# Reading an antibody's interface with profilin

The surface this antibody covers on Streptomyces profilin is mostly helical, with exposed aromatic side chains, charged residues and neighbouring loops. The binder is an Fv, made of heavy chain (HC) and light chain (LC) variable domains. All structures and binding effects here are computed predictions, not measurements.

Target sequence: MRERWQKFMGQGDDFGDQYQRPGGQWSTKPGDEWQQYMDYYLMGSGAFSSGVILDFEGRTLATSYDIQVTEKEGYLLGALVDEPENLGTRSVRIGGNEYANLGHEVRTLYGSNGFNGFLAAKSRTALVACLYVEGQPRSDASNVLEKFVDFLVKKGL

Starting binder: VH: EVQLVQSGAEVKKPGASVKVSCKASGYTFTNQVIHWVRQAPGQGLEWIGYIRPKNGRTTYRRKFQGRVTMTADTSTSTVYMELSSLRSEDTAVYYCARLYNPLSDDKRDYWGQGTLVTVSS VL: DVQVTQSPSSLSASVGDRVTITCRSSQSHSSPLSETVLSWYLHKPGKAPQLLIYEASNRASGVPDRFSGSGSGTDFTLTISSLQPEDFATYYCQQLYDPVLTFGQGTKVEIK

The predicted pose of the binder on its target:
């Protein structure tokens, strides 16, 4: 992890940096801002069921409660976001879920599995991937993701 | 329709703890953060922090760090705020709220009715 | 860290008066999500706070046209163009600054 990421994201493992565990207590600390941005702005919008923020190596910077994206999944997703010309009839795996009908619009990769879907886009330093389910319109999801990535870019992230 | 219903008034002695509940209905409870705000007599509104019920993550105003604990029970759609080591200046009405989110299309606030906590010697 | 200061702390006015309340933030940061995430609230004893204005100038649902907000950067204003009997209350500005919230100390509007 780059020095900027380590400083910004911090690691909570003592009294001053309490960290969630099943049934546990959470607290705010310096460098926990990735998770706060995700929880407050992205997930708090109501447009998504799950989300993850990754570095460009596919490592997790922030995650929602109910998704586990492997480093390999994250890296491959990031590559697809960068080079959409080779989408073809491909599918992509995100947090154990399979998505097809891949498409790309400007900086955003998208795909679907029935009424469920994903959107993924890069800021300057991170890959944001979000899942929506039936009842969460793709148009709302896309608008929220675009605004969130713009927010990150404006902060230099 | 969105409602937040809080537990009843509490009277506590200095050094004790209080746990206030806030039961939510009329929306998907787990997706929205719930804020806690208080007002002491003769004082203004003071933000305490928020919890995201789905993952239990919290953000507390630094002043309250170490004394406040927020939790959620998704099976009952209820959030809790516990304030420990109570002092007389913690006497206040405590509110839970779902505040508007700048990214959301819903630009409305939803507030609980308030819970009076009195700390007296 | 962010401080928000209202002026005046109280005022006396009559029904029909134009009322102006100002709010100053200690930091001049526009939210990347909007120009400014500054809100105005009305609060009466025994009632929950009521959102009046969001993002500096937008009236919340159901808020009468006599309420308006303006300002940017560090200086913001709430205006009540013609005070009504139900408008005697305490008014708060509130700033969202990533993602910490800060309320002003309040402005009490009393009947003259």
């Amino acid at each position: 992890m780059r020095e900027r990421w380590q400083k910004f994201m911090g690691q909570g493992d003592d009294f001053g940096d309490q960290y969630q565990r099943p049934g546990g207590q959470w607290s705010t600390k310096p460098g926990d801002e990735w998770q706060q941005y995700m929880d407050y702005y992205l997930m708090g919008s109501g447009a998504f069921s799950s989300g993850v923020i990754l570095d460009f190596e596919g490592r997790t910077l922030a995650t929602s409660y109910d998704i586990q994206v492997t480093e390999k999944e994250g890296y491959l997703l990031g590559a697809l976001v960068d080079e959409p010309e080779n989408l073809g009839t491909r599918s992509v795996r995100i947090g154990g879920n399979e998505y097809a009908n891949l498409g790309h619009e400007v900086r955003t990769l998208y795909g679907s599995n029935g009424f469920n879907g994903f959107l993924a886009a890069k800021s300057r330093t991170a890959l944001v991937a979000c899942l929506y389910v039936e009842g969460q319109p793709r148009s709302d999801a896309s608008n929220v993701l675009e605004k969130f990535v713009d927010f990150l870019v404006k902060k230099g992230l | 329709e969105v409602q937040l219903v809080q537990s009843g008034a509490e009277v506590k002695k200095p050094g004790a703890s209080v746990k206030v509940s806030c039961k939510a209905s009329g929306y998907t409870f787990t997706n929205q953060v719930i804020h806690w705000v208080r007002q002491a007599p003769g004082q203004g509104l003071e933000w305490i922090g928020y919890i995201r019920p789905k993952n239990g993550r919290t953000t507390y105003r630094r002043k309250f760090q170490g004394r406040v604990t927020m939790t959620a029970d998704t099976s009952t759609s209820t959030v809790y705020m516990e304030l420990s080591s109570l002092r007389s200046e913690d006497t206040a009405v405590y509110y839970c709220a779902r505040l508007y989110n700048p990214l959301s299309d819903d630009k409305r606030d939803y507030w609980g009715q308030g819970t009076l906590v009195t700390v007296s010697s | 860290d962010v401080q928000v200061t209202q002026s005046p702390s109280s005022l006396s006015a009559s029904v029909g008066d134009r009322v102006t309340i100002t709010c100053r933030s200690s930091q001049s940061h526009s939210s990347p999500l909007s120009e400014t995430v500054l809100s105005w609230y009305l609060h009466k004893p025994g009632k929950a706070p009521q959102l009046l204005i969001y993002e500096a100038s937008n009236r919340a649902s159901g808020v009468p046209d006599r309420f308006s907000g303006s300002g940017s950067g560090t200086d913001f204003t709430l205006t009540i163009s013609s005070l009504q009997p139900e408008d005697f209350a305490t008014y708060y500005c509130q700033q969202l600054y990533d993602p910490v919230l800060t309320f002003g100390q309040g402005t009490k509007v009393e009947i003259k």

Numbering runs sequentially along each chain, without an antibody scheme. Binder residues carry HC or LC, and unprefixed residues belong to profilin. Each candidate is made from the running best and compared with it.

## Heavy chain CDR1 and CDR3

Q: HC Q32, in CDR1, hydrogen-bonds to the backbone of profilin's G44. Should I expect HC Q32Y to boost binding?

A: Yes, a boost is predicted, and the edit joins the running best. The tyrosine lies against S45 and G46, where a helix gives way to a loop. The pose shifts, so HC N31 gains hydrogen bonds to G46 and Q136, while HC R52 and HC N55 lose contact with D39. Those small target residues probably leave room for a flat ring.

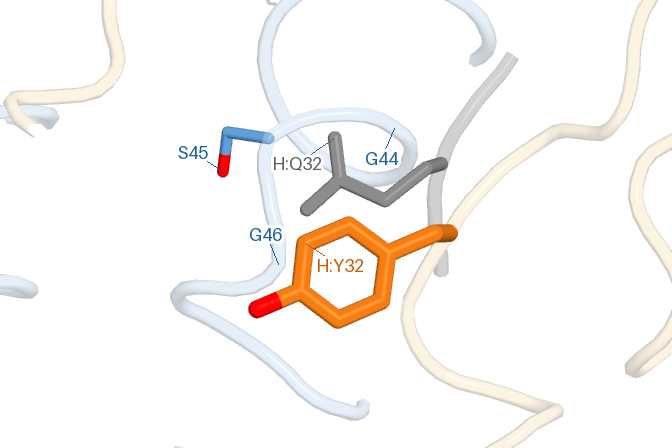
HC Q32Y beside G44, S45 and G46, with the old side chain gray, the new one orange and target residues blue. The close-ups each come from a single predicted structure, whose polar contacts are dashed; a bond that most other predictions lack is treated as absent in the text.

Q: HC D105, in CDR3, sits near the like-charged D140, hydrogen-bonds to N143 and forms a salt bridge with K147. With HC D105Y, would the complex be more or less stable?

A: Less stable, by prediction. Tyrosine rests against D140 but gives up the bonds to N143 and K147. These seem to be worth more than relief from the repulsion, and aspartate stays.

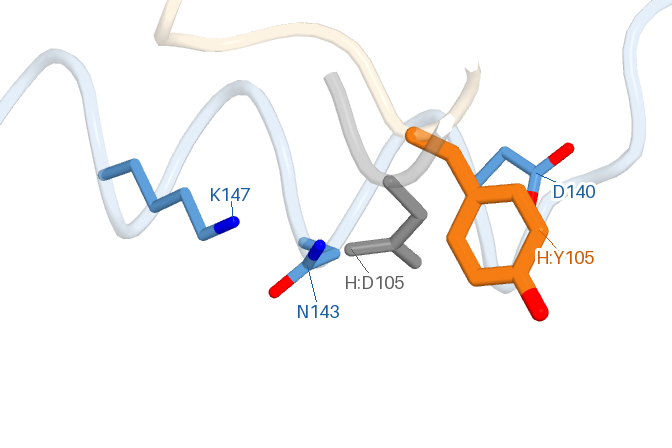
HC D105Y with target residues D140, N143 and K147.

Q: HC L103, also in CDR3, nestles among Y41, V144, K147 and F148. Does HC L103I make this a weaker binder?

A: Yes, it is predicted to be weaker, so leucine stays. Isoleucine reaches the same residues, but the pose moves and HC N31 loses its bond to Q136. Branching closer to the backbone may fit this hydrophobic pocket less well.

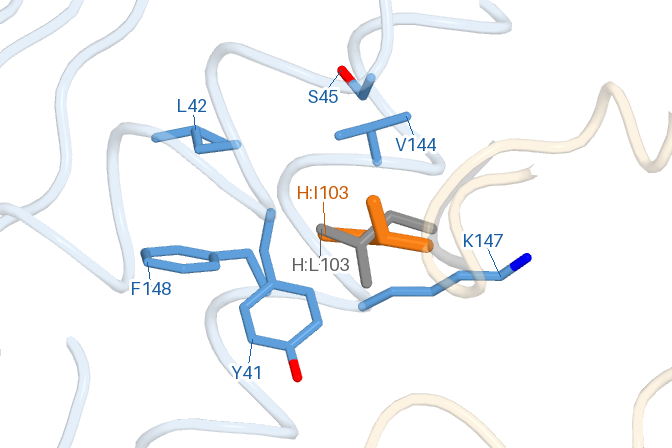
HC L103I among target residues Y41, V144, K147 and F148.

## Heavy chain contacts along the helices and loops

Q: HC K54, in CDR2, forms a salt bridge with D66 and a hydrogen bond to the S49 backbone. Is HC K54Y a gain, a loss or neutral for binding?

A: A large predicted loss, and the edit is dropped. The candidate cannot be placed reliably on profilin, so its contacts are unknown. Removing the positive charge beside D66 is a plausible cause.

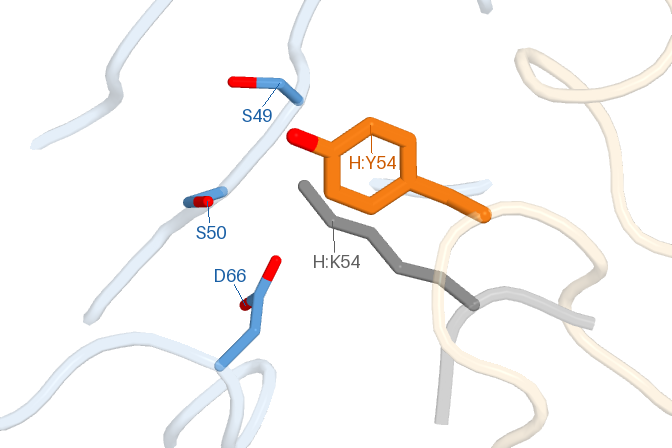
HC K54Y with target residues S49, S50 and D66.

Q: HC S104, in CDR3, only grazes S45, V144 and K147. Would you expect HC S104Q to help the binder engage profilin?

A: No, it is expected to hinder engagement badly, so serine stays. Glutamine makes little contact itself, and the shifted pose loses the hydrogen bonds from HC N101 to G44 and HC N31 to Q136. The longer side chain may disturb how the loop sits.

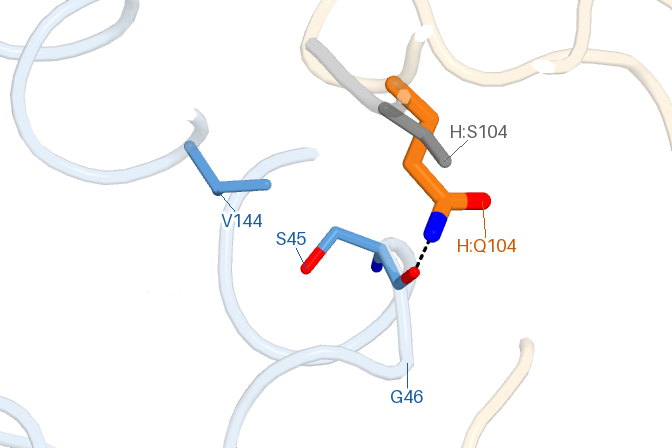
HC S104Q near target residues S45, G46 and V144.

Q: HC L103 occupies the pocket lined by Y41, V144, K147 and F148. Should I expect HC L103E to boost binding?

A: No, expect a steep decline, and leucine is kept. No dependable pose emerges. Although K147 offers a positive charge nearby, burying a carboxylate among largely nonpolar side chains is probably too costly.

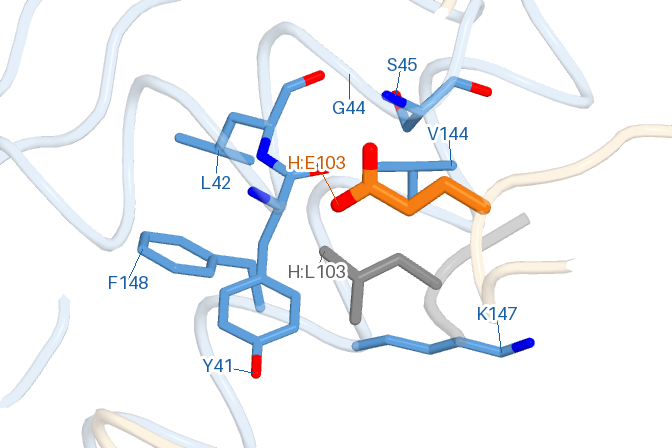
HC L103E laid onto the earlier design's pose, with target residues Y41, V144, K147 and F148.

Q: HC H35, in CDR1, leans against Y40. If HC H35R went into the binder, would the complex be more or less stable?

A: Far less stable in the prediction, so histidine stays. The binding arrangement is too uncertain to read, but a long, charged arginine may not fit where the compact ring meets Y40.

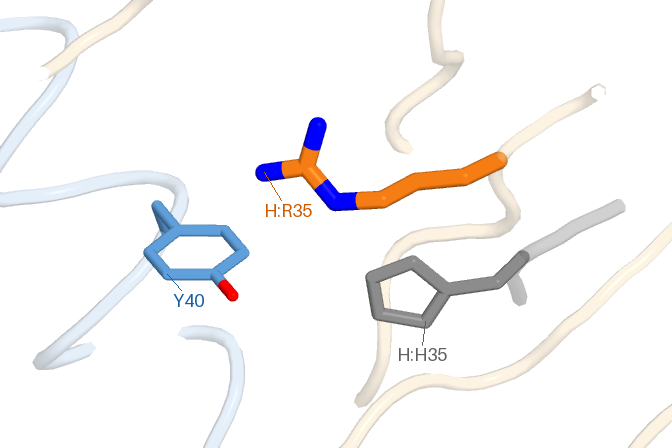
HC H35R beside target residue Y40.

## Heavy chain CDR2 and light chain CDR3

Q: HC N55, in CDR2, just brushes S64 and Y65 in the running best. Does HC N55S weaken the binder?

A: No, it is predicted to bind much more strongly, and this candidate becomes the running best. Serine hardly touches those residues either, but the pose adjusts. HC R52 now meets D39, HC R57 meets Q35 and LC P99 meets Y41. A smaller side chain may let its neighbours settle, though its own contacts do not explain the gain.

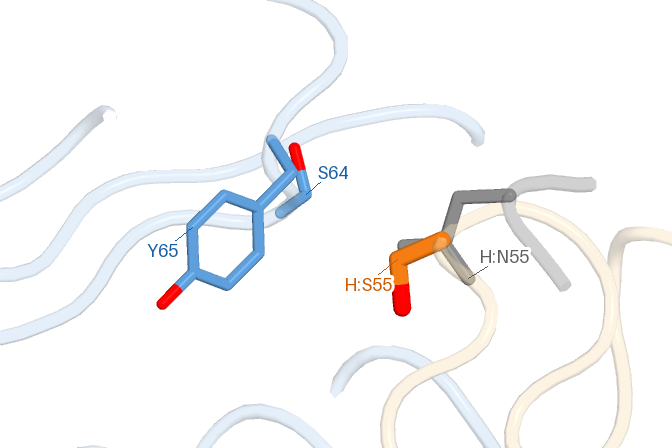
HC N55S beside target residues S64 and Y65.

Q: LC D98, in CDR3, forms a salt bridge with K155. Does LC D98E count as a gain, a loss or neutral?

A: A predicted loss, so aspartate remains. Glutamate leaves K155 to lie against Y37 and Y41, hydrogen-bonding to the latter. HC V33 loses contact with Y40, and LC P99 with Y41. The charge is unchanged, so the extra length is the likely problem.

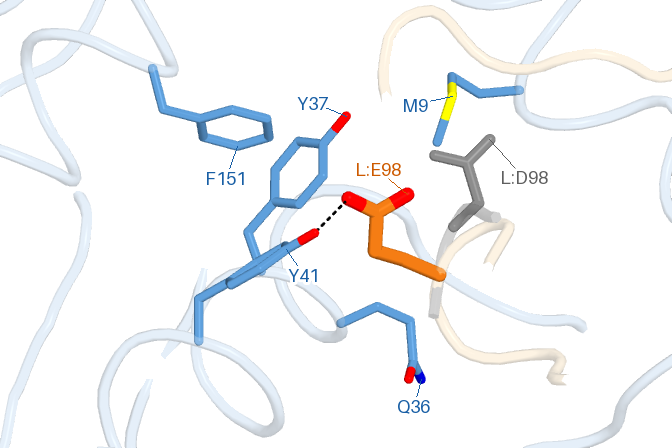
LC D98E, with the old binder laid onto the new pose, near target residues Q36, Y37, Y41 and F151.

Q: HC R57, in CDR2, lies along Q35, D39 and Y65, forming a salt bridge with D39. Would you expect HC R57H to help engagement?

A: No, it is expected to hinder it, and arginine is kept. Histidine touches W26 and Y65 and hydrogen-bonds to T28 and D39, while HC V33 slips off Y40. A mostly neutral ring apparently cannot make up for the salt bridge.

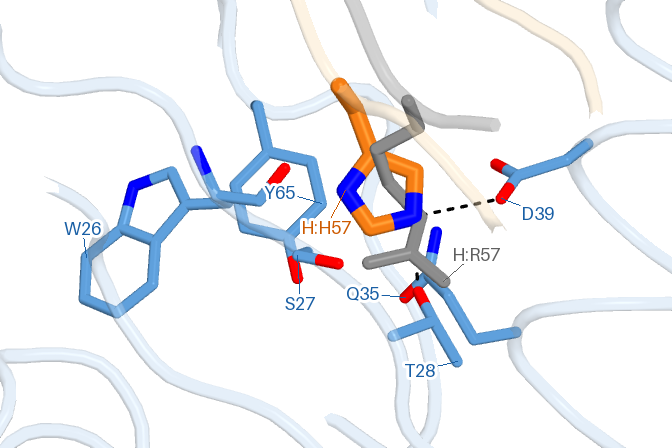
HC R57H with target residues W26, T28, Q35, D39 and Y65.

Q: HC R52, in the same loop, contacts D39, M43 and S64, with a hydrogen bond to the S64 backbone. Should I expect HC R52N to boost binding?

A: Yes, a boost is predicted, and the edit is carried forward. Asparagine sits against D39 and hydrogen-bonds to its backbone. In the shifted pose, HC T59 gains a hydrogen bond to Q36, though HC R57 leaves Y65. A short polar side chain may seat the loop better against this helix.

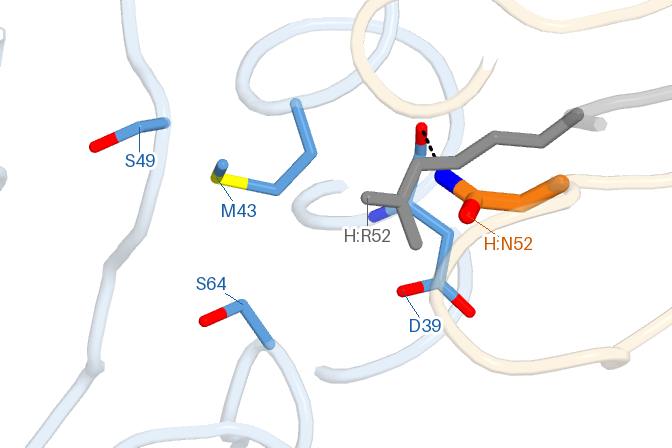
HC R52N with target residues D39, M43, S49 and S64.

## Light chain CDR3 between R21 and K155

Q: In this running best, LC D98 forms salt bridges with R21 as well as K155. Would LC D98E make the complex more or less stable in this setting?

A: Much less stable, as modelled, and the edit is dropped. Glutamate keeps the K155 bridge and touches F151, but loses R21, and LC P99 comes away from Y41. The shorter aspartate seems better placed to pair with these basic residues.

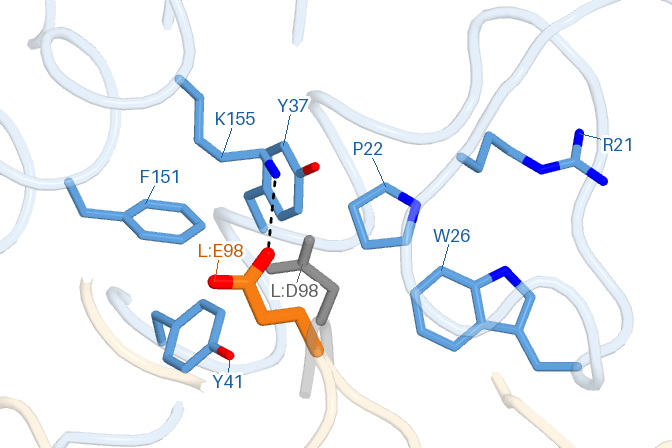
LC D98E with target residues R21, Y41, F151 and K155.

Q: LC D98Y replaces the acid that pairs with R21 and K155 with an aromatic ring. Does it make the binder weaker?

A: Yes, far weaker by prediction, so it is not kept. Tyrosine contacts Q36, Y37, Y40 and Y41 and hydrogen-bonds to the Q36 and Y37 backbones. However, the salt bridges vanish, LC P99 leaves Y40 and Y41, and HC H35 loses its hydrogen bond to Y40. The ring probably displaces better interactions than it makes.

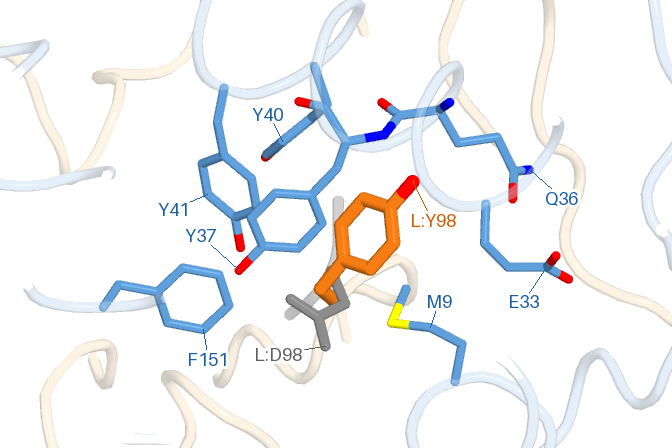
LC D98Y with target residues Q36, Y37, Y40 and Y41.

Q: LC D98N keeps roughly the shape of the aspartate bridging R21 and K155, without its charge. Is that a gain, a loss or neutral?

A: A computed loss, leaving the running best unchanged. Asparagine only skims R21, W26, Y37, Y41 and K155. With size nearly constant, the result suggests that the charge itself matters.

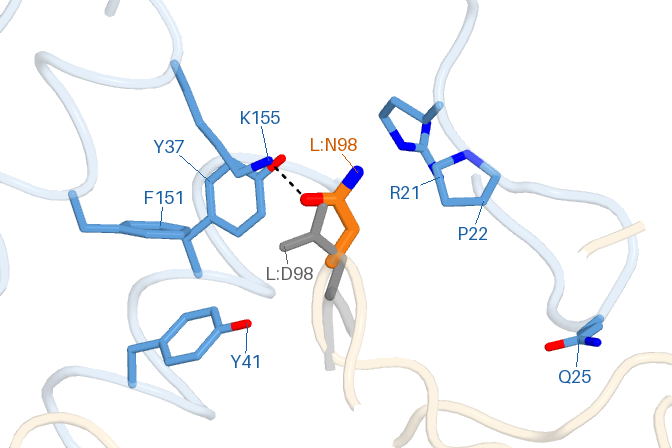
LC D98N with target residues R21, Y37, Y41 and K155.

Q: LC D98W puts a bulky indole where aspartate pairs with R21 and K155. Would you expect it to help the binder engage?

A: No, it is expected to hinder engagement severely, and aspartate stays. Tryptophan spreads across Q36, Y37, Y40 and Y41, while LC P99 loses its hold on Y40 and Y41. As with tyrosine, the added packing seems a poor trade for those contacts and the salt bridges.

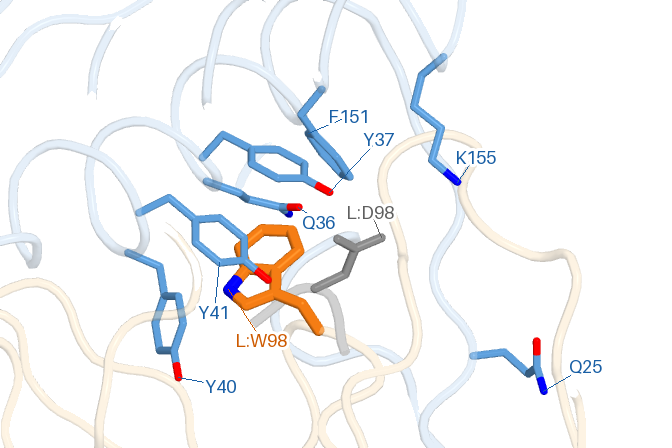
LC D98W with target residues Q36, Y37, Y40, Y41 and K155.

## The whole interface

The best design overall carries HC Q32Y + HC R52N + HC N55S. It has a confidently modelled interface and is predicted to bind far better than the start.

Final binder: VH: EVQLVQSGAEVKKPGASVKVSCKASGYTFTNYVIHWVRQAPGQGLEWIGYINPKSGRTTYRRKFQGRVTMTADTSTSTVYMELSSLRSEDTAVYYCARLYNPLSDDKRDYWGQGTLVTVSS VL: DVQVTQSPSSLSASVGDRVTITCRSSQSHSSPLSETVLSWYLHKPGKAPQLLIYEASNRASGVPDRFSGSGSGTDFTLTISSLQPEDFATYYCQQLYDPVLTFGQGTKVEIK

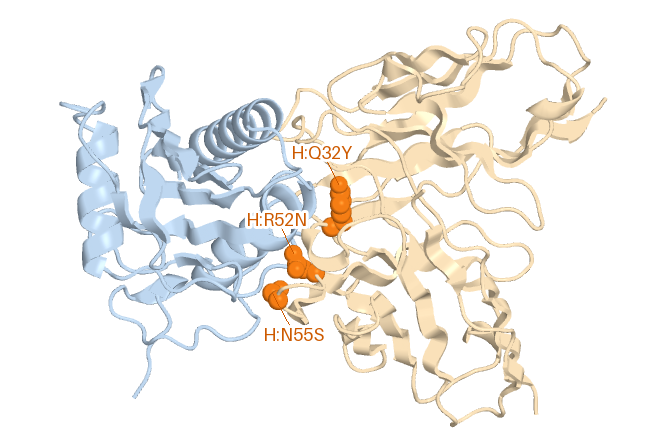
The final complex, with profilin pale blue, the binder pale orange and side chains that differ from the start as orange spheres.

The predictions favor close packing around profilin's Y40 and Y41. HC V33, HC H35 and HC Y50 meet Y40, HC L103 and LC L33 meet Y41, and LC L96 and LC P99 span the pair. Within this core, HC L103 is preferred over isoleucine or glutamate, and HC H35 over arginine.

Around the core, they favor complementary charges: HC K54 with D66, HC R57 with D32 and D39, HC D105 with K147, and the short acid LC D98 with R21 and K155. They also favor the ring of HC Y32 against S45 and G46, and compact polar side chains at HC N52, HC S55 and HC S104.

The changes they disfavor are trading salt bridges for aromatic packing, putting charge into the core, and lengthening HC S104 or LC D98.